Biochemist: Which surface does this 90-residue minibinder cover on its target, a bacterial glyoxalase/fosfomycin resistance/dioxygenase domain-containing protein?

Target: MNTTSHGLRAVKVIAIAVNDMARANHFYSEVLALKPAMDKGELRGYRLGELVLMLKDEWYGTPTSEPNPRITIECDHAPDTEAYLRAREVTIADPVTTVEEGYLVGSFLDSEGNKFWFCSVNG

Starting binder: SEIEKEVEEMLNNFVKVVMKGYVTKGSAKQIVEAFLEELETEEMQKEMLKLAEEELKKVEKIGNMTKNQKTLELALKLIIEKAKKLIAAN

Co-folded model of the target and the binder:
């Protein structure tokens, strides 16, 4: 046993609650155009980099706009992401604004009401 | 063989995903593309083509298809078309 290293590597999976799997799969695959994560023909969720966002319709919880922990997704340019989302009638919960140190941050609700933040460096 | 069993399991799982209503006609193309990326070898691609063609024949015999069965028919046609392209590209 090695006690000089914690051995943790990365967040591999975040599972979120969904009420309607077909609606949620449409949102992540078509509206957000995220790459599906398949495993032996099973749909595990959607990729955000190496992380898999897993959808659970029987997870221990309900969709929420007040999550803890909060998820913030890095994007190329937050105002462009906001425009992309608005054009597809995605609910913007917090319009993009400048926060301390020149970051741009906004938030949206997925098809189920789950809240996600997104950010980019203001440049 | 081991490959044939693996590919059969993959297709059976995918059929279940579609029949649960997790795939729509609008999302089928992207989900099929991601599914077929798991076919790493020409042998797997050829086996998937064979199995998908067999499954499509079964689905096409259904007289009054449900919404999910119609989506499955579309997905199987996409699998067949893309598997043929993958095989031809080798």
């Amino acid at each position: 046993m090695n006690t000089t290293s914690h051995g943790l590597r990365a967040v591999k999976v975040i599972a979120i609650a969904v009420n309607d799997m077909a609606r949620a799969n449409h949102f992540y695959s078509e509206v957000l155009a995220l790459k599906p994560a398949m495993d032996k023909g099973e749909l595990r969720g959607y990729r955000l980099g190496e992380l898999v966002l897993m959808l659970k319709d029987e997870w221990y919880g309900t969709p929420t706009s007040e999550p803890n922990p909060r998820i913030t997704i890095e994007c190329d340019h937050a105002p462009d992401t906001e425009a992309y989302l608005r054009a597809r009638e995605v609910t913007i919960a917090d319009p993009v604004t400048t926060v301390e140190e020149g970051y741009l941050v906004g938030s949206f609700l997925d098809s189920e009401g789950n809240k996600f933040w997104f950010c980019s460096v203001n440049g | 063989s081991e490959i044939e069993k693996e590919v059969e399991e993959m297709l059976n799982n995918f059929v279940k995903v579609v029949m649960k209503g997790y795939v729509t006609k609008g999302s089928a193309k992207q989900i099929v593309e991601a599914f077929l990326e798991e076919l790493e070898t020409e042998e797997m691609q050829k086996e998937m083509l064979k199995l998908a063609e067999e499954e499509l024949k079964k689905v096409e015999k259904i007289g009054n298809m449900t919404k999910n069965q119609k989506t499955l028919e579309l997905a199987l046609k996409l699998i067949i078309e893309k598997a043929k392209k993958l095989i031809a590209a080798n």

Structural biologist: It covers part of a helix, including M21, N25 and S29, and the loops and strands from L34 to E42. There, nonpolar P36 and M38 sit among charged side chains and accessible backbone. The binder uses its first two helices and the loop between them. All structures and changes in binding here are computed from modelled interfaces rather than measured.

Biochemist: What does A34→T/E38→R do in the binder's second helix?

Structural biologist: A34 rests on target P36. E38 lies against target M38 and the like-charged D39, hydrogen bonding to the backbone from D39 to G41. The pair is predicted to be neutral, so the parent sequence stays. Threonine reaches both P36 and M38, while arginine finds no steady partner. Relief of charge repulsion may offset the lost bonds.

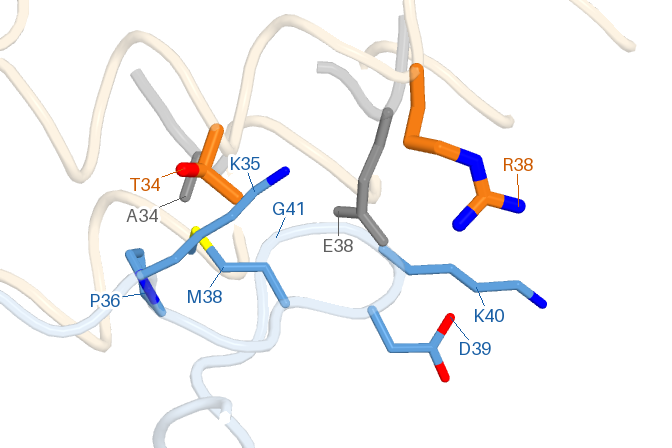
Binder A34→T/E38→R near target P36, M38 and D39, with old side chains gray, new ones orange and target residues blue. These views use one predicted model apiece and draw its polar contacts as dashes; the text counts only contacts that most of the models share.

Biochemist: And E9→K, in the first helix?

Structural biologist: E9 only grazes target K40. The predicted effect is negligible, and the mutation is not kept. Lysine is just as peripheral, which probably explains why reversing the charge matters so little.

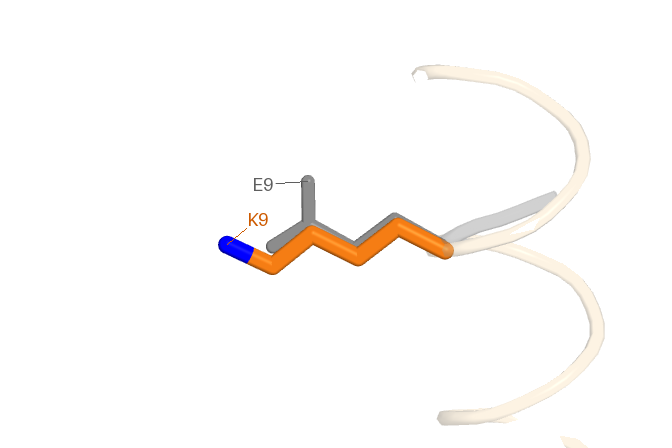
Binder E9→K, with no target residue close enough to draw.

Biochemist: What about Y22→K/E37→D?

Structural biologist: In the binder's loop, Y22 leans on target M21 and bonds through its backbone to N25. In the second helix, E37 forms a salt bridge with target K35. This variant is computed to be neutral and is set aside. Lysine merely brushes the target, and the shorter aspartate loses the bridge. New hydrogen bonds, including binder T24 to target E30, may compensate.

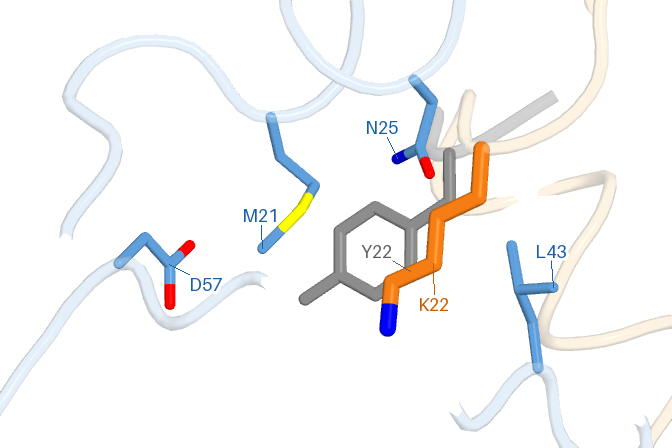
Binder Y22→K near target M21, N25, L43 and D57.

Biochemist: Does Q69→E change anything?

Structural biologist: Q69, in the binder's fourth helix, has no steady target contact. Predicted binding is unchanged, as is the parent sequence. Glutamate makes no lasting contact either, so the position seems to lie outside the interface.

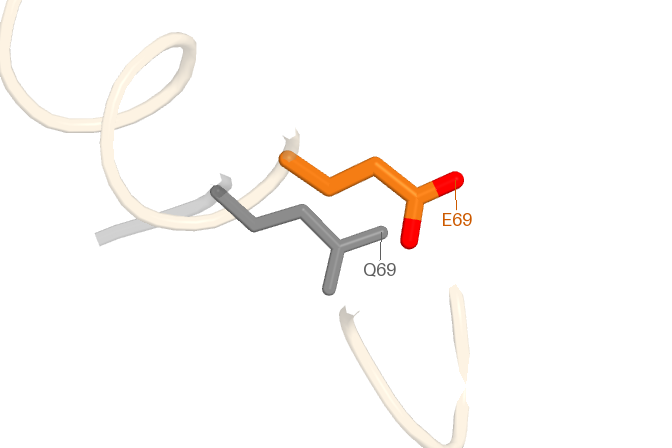
Binder Q69→E, with no target residue within drawing range.

Biochemist: How does E37→R fare?

Structural biologist: It replaces the acid paired with target K35, and is predicted to be neutral, so E37 remains. Arginine holds on to nothing. Since both replacements break the bridge without apparent cost, it probably contributes little, as is common for ion pairs exposed to water.

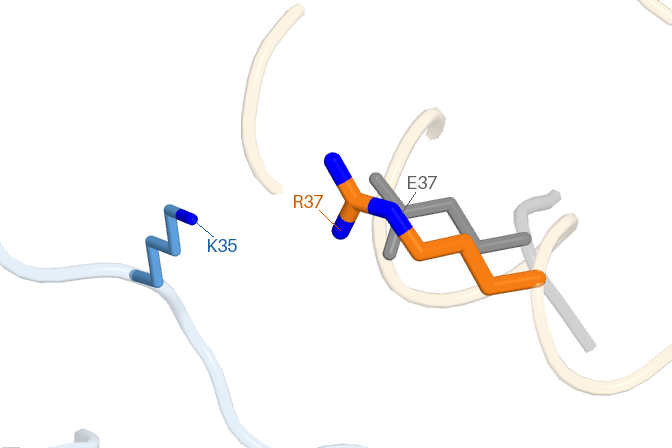
Binder E37→R beside target K35.

Biochemist: What happens with F14→Y?

Structural biologist: F14, in the first helix, presses on target M38 and shares a backbone hydrogen bond with G41. The mutation is predicted to weaken binding and is dropped. Tyrosine hardly reaches either residue, and binder V17 and Q30 lose contacts too. The added hydroxyl may not fit this close, nonpolar contact, shifting the binder.

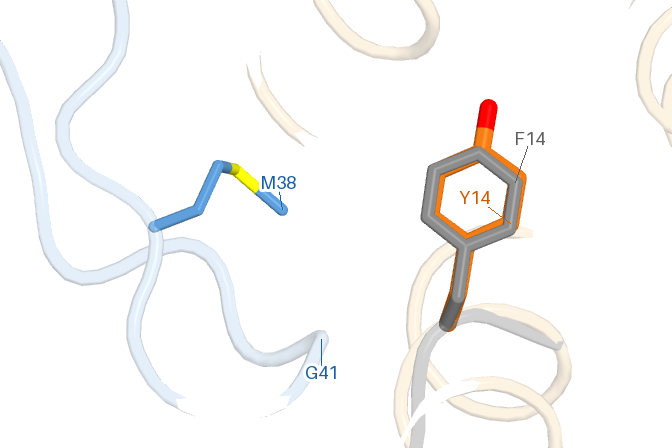
Binder F14→Y with target M38 and G41.

Biochemist: And N13→Y/V17→M, on the same helix?

Structural biologist: N13 hydrogen bonds to the backbone of target K40 and lies against G41 and E42, while V17 touches E42. The variant is a poorer predicted binder, and neither mutation is kept. Tyrosine retains only G41, and methionine settles on target L43. The missing hydrogen bond is a plausible cause, though the pair cannot establish that.

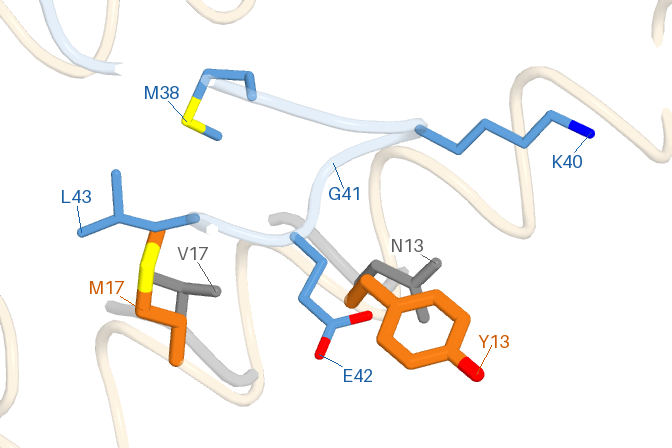
Binder N13→Y/V17→M near target K40, G41, E42 and L43.

Biochemist: What does F35→E do?

Structural biologist: F35, in the second helix, covers target M38 and G41. The change is computed to be unfavorable, so phenylalanine stays. Glutamate still touches M38 and bonds to the G41 backbone, but binder V17 loses target E42. One hydrogen bond probably cannot repay the loss of a broad nonpolar ring and the cost of stripping water from a charge.

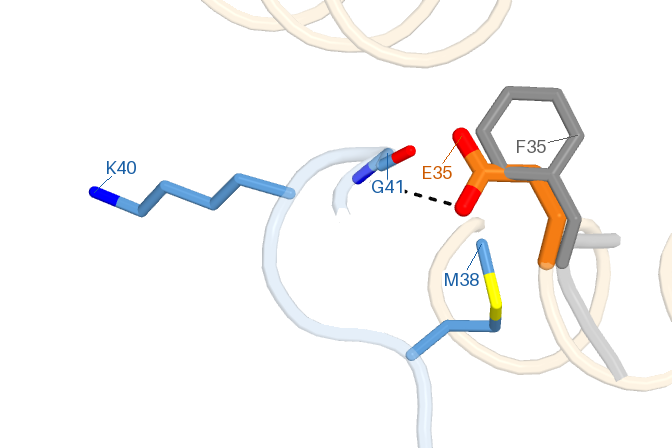
Binder F35→E with target M38, K40 and G41.

Biochemist: What about N13→Y alone?

Structural biologist: It again removes the amide bonded to the backbone of target K40. This is predicted to be strongly deleterious and is discarded. Tyrosine lies against G41 and E42 without making that bond, suggesting that bulk cannot replace a short, well-placed polar group. The earlier pair suffered less, so V17→M may have softened the loss.

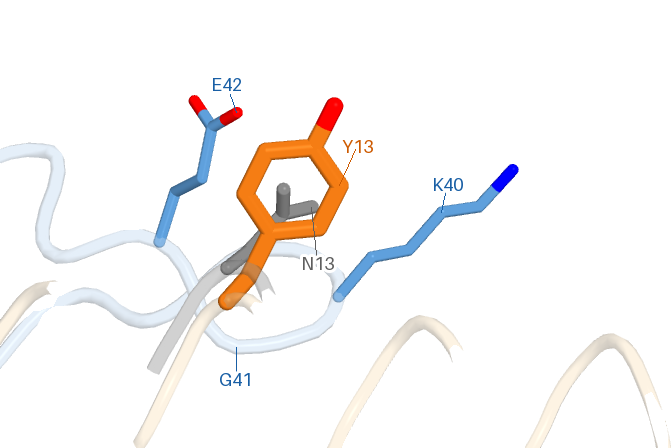
Binder N13→Y against target K40, G41 and E42.

Biochemist: And N13→R/E38→R?

Structural biologist: Both original side chains bond to the target backbone around K40. The predicted effect is strongly negative, and the parent sequence stands. The model cannot place this binder reliably, so there are no contacts to interpret. E38→R was tolerated alongside A34→T, which casts suspicion on position 13, although losing both backbone anchors together could also matter.

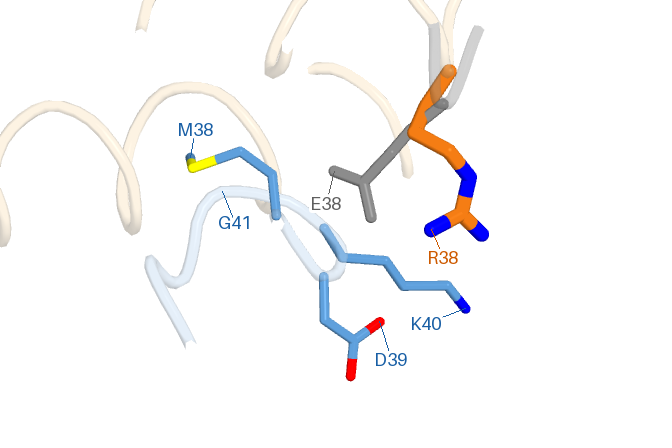
The binder's E38→R mutation near target M38, D39, K40 and G41.

Biochemist: How about I31→F?

Structural biologist: I31, in the second helix, sits on target P36 and M38. The mutation is predicted to strengthen binding, and this variant becomes the parent sequence. Phenylalanine keeps those partners and extends to S29, L43 and Y46, although binder F35 lets go of target M38. The ring probably fills a largely hydrophobic hollow that isoleucine only partly occupied.

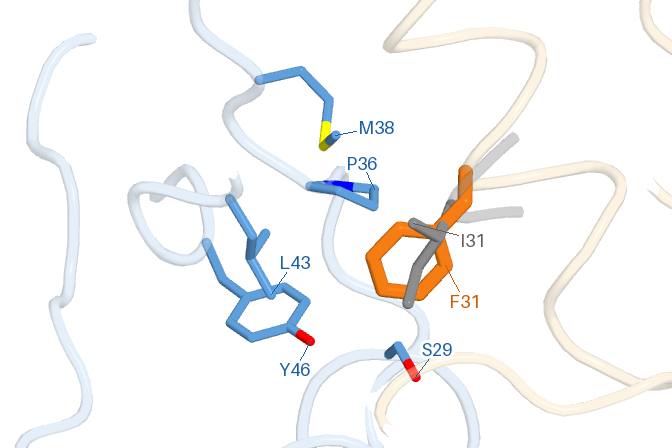
Binder I31→F among target S29, P36, M38, L43 and Y46.

Biochemist: On that background, what does V17→K do?

Structural biologist: V17 now touches target E42 and L43. The variant is a much poorer predicted binder and is not retained. Lysine forms a salt bridge with E42 but leaves L43. Nonpolar contact with that leucine may be worth more than the ion pair.

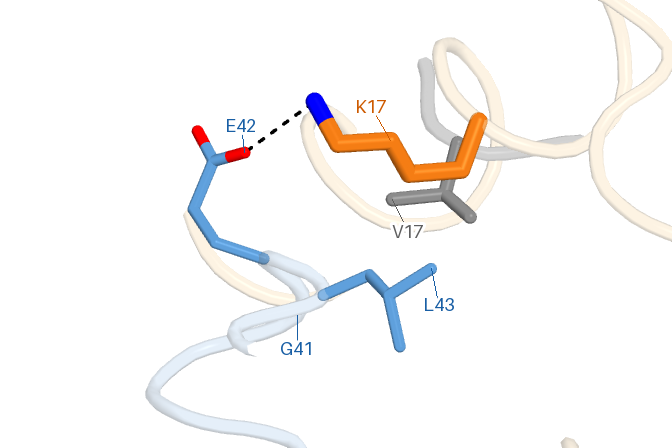
Binder V17→K near target G41, E42 and L43.

Biochemist: And S27→L/Q30→R, early in the second helix?

Structural biologist: S27 touches target E30 and bonds to it through its backbone. Q30 rests on target P36 and bonds to the backbone of S29, A33 and L34. The pair is computed to be highly unfavorable and is rejected. Leucine touches S29 and E30 without the bond. Arginine lies on A33 and P36, keeping only the bond to S29. Crowding or a poorly accommodated charge could be responsible, but neither mutation is isolated.

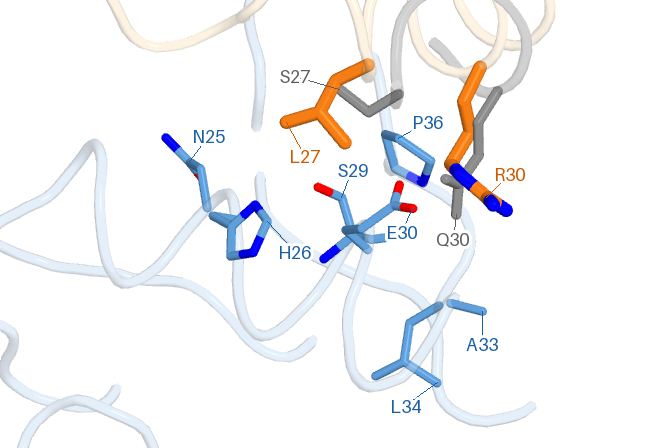
Binder S27→L/Q30→R near target S29, E30, A33, L34 and P36.

Biochemist: What comes of V17→L/F35→Y?

Structural biologist: V17 contacts target E42 and L43, and F35 lies over G41. Together the mutations are predicted to be deleterious, so both are dropped. Leucine keeps only L43 and tyrosine stays on G41, while binder F14 loses its backbone bond to that glycine. Either larger side chain might push the first helix out of position.

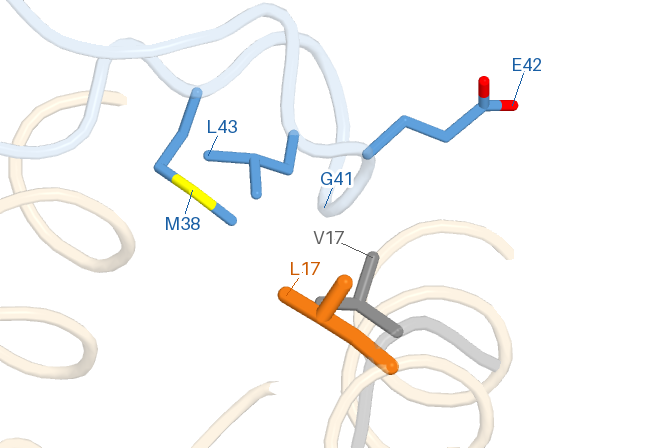
The binder's V17→L mutation near target M38, G41, E42 and L43.

Biochemist: And Y22→V/F35→V?

Structural biologist: Y22 lies against target M21 and N25, and F35 against G41. The predicted effect is negative, leaving the parent sequence in place. Valine 22 retains only N25, and valine 35 shifts to target M38. Binder F14, V17 and F31 also lose contacts, suggesting that one or both rings support the surrounding packing.

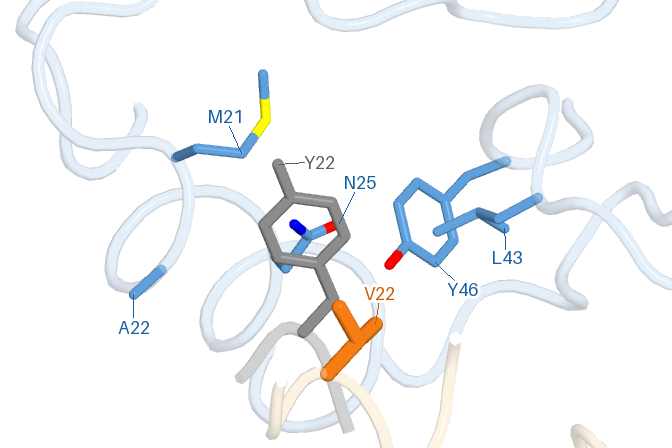
The binder's Y22→V mutation near target M21, A22, N25, L43 and Y46.

Biochemist: What does F31→W do?

Structural biologist: F31 nestles among target S29, P36, M38, L43 and Y46. Tryptophan is predicted to weaken binding sharply and is not kept. It touches the same residues, so its own contacts do not explain the loss. However, binder V17 leaves target L43 and binder Q30 loses its bond to S29, hinting that the larger ring displaces its neighbors.

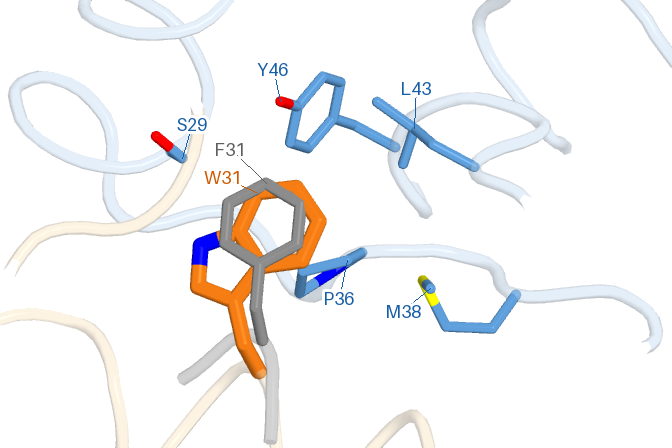
Binder F31→W among target S29, P36, M38, L43 and Y46.

Biochemist: How does E2→Q/Q30→M fare?

Structural biologist: E2, at the start of the first helix, has no steady partner, while Q30 touches target P36 and bonds to the nearby backbone. The variant is a better predicted binder and becomes the parent sequence. Glutamine 2 stays clear of the target. Methionine gives up the hydrogen bonds and lies across S29, A33 and P36, while the binder's loop gains contacts with target A22 and H26. Nonpolar packing at position 30 is the likelier cause, though no variant separates the mutations.

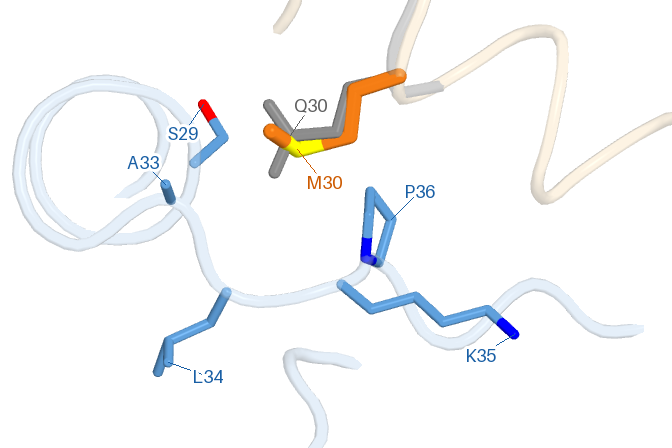
The binder's Q30→M mutation near target S29, A33, L34, K35 and P36.

Biochemist: What about G21→Q/Y22→L in the loop?

Structural biologist: G21 now bonds through its backbone to target H26, and Y22 covers target M21, A22 and N25. The pair is predicted to be severely deleterious and is discarded. Glutamine has no lasting contact, leucine touches N25 and L43, and binder T24 loses H26. Glycine may permit a loop shape that other residues resist. The earlier tolerance of lysine at position 22 fits that reading without proving it.

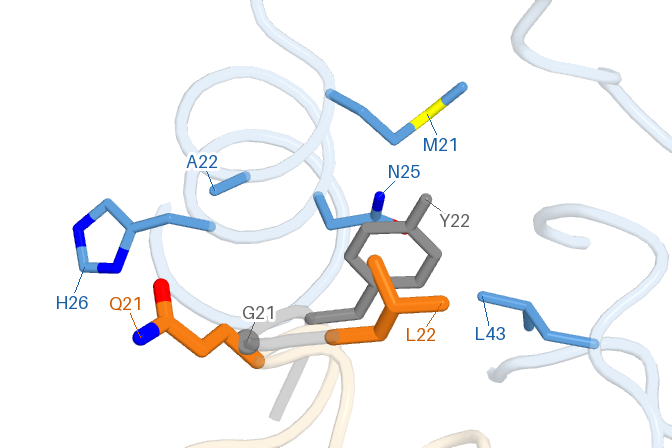
Binder G21→Q/Y22→L near target M21, A22, N25, H26 and L43.

Biochemist: And T24→Y?

Structural biologist: T24, also in the loop, touches target H26 and E30 and hydrogen bonds to E30. The mutation is computed to be unfavorable, so threonine stays. Tyrosine still touches both but bonds to the backbone of target A22 instead, and binder G21 loses its bond to H26. The bulky ring probably repositions the loop.

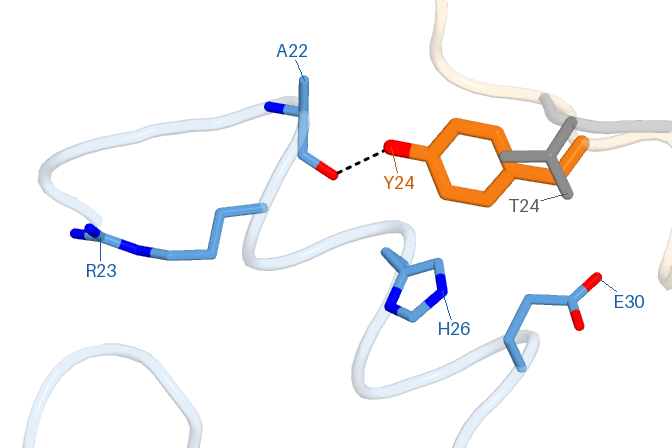
Binder T24→Y near target A22, R23, H26 and E30.

Biochemist: Which design is best overall?

Structural biologist: The one carrying E2→Q/Q30→M/I31→F. It is a far better predicted binder than the starting design, with a confidently modelled interface.

Final binder: SQIEKEVEEMLNNFVKVVMKGYVTKGSAKMFVEAFLEELETEEMQKEMLKLAEEELKKVEKIGNMTKNQKTLELALKLIIEKAKKLIAAN

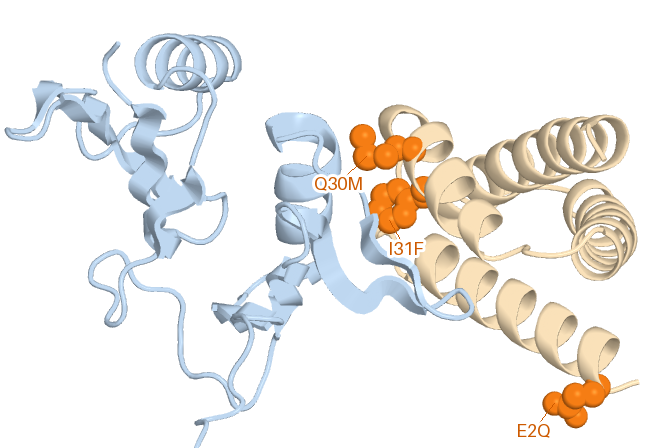
The final complex, with the target pale blue, the binder pale orange and side chains that differ from the start as orange spheres.

Biochemist: So what does this target want from a binder?

Structural biologist: The predictions favor nonpolar side chains of the right size around target P36, L43 and Y46: phenylalanine at binder position 31 and probably methionine at 30. Along target M38 to L43, they favor binder F14, F35 and a nonpolar residue such as V17, with N13 bonding to the target backbone. Against the target's helix, they favor a compact, polar T24 and probably G21 and S27.

They disfavor tyrosine at binder positions 13, 14 and 24, tryptophan at 31, lysine at 17 and glutamate at 35. Charge changes at 9, 37 and 69 make little predicted difference, so close fit and backbone hydrogen bonds appear to matter more here than salt bridges.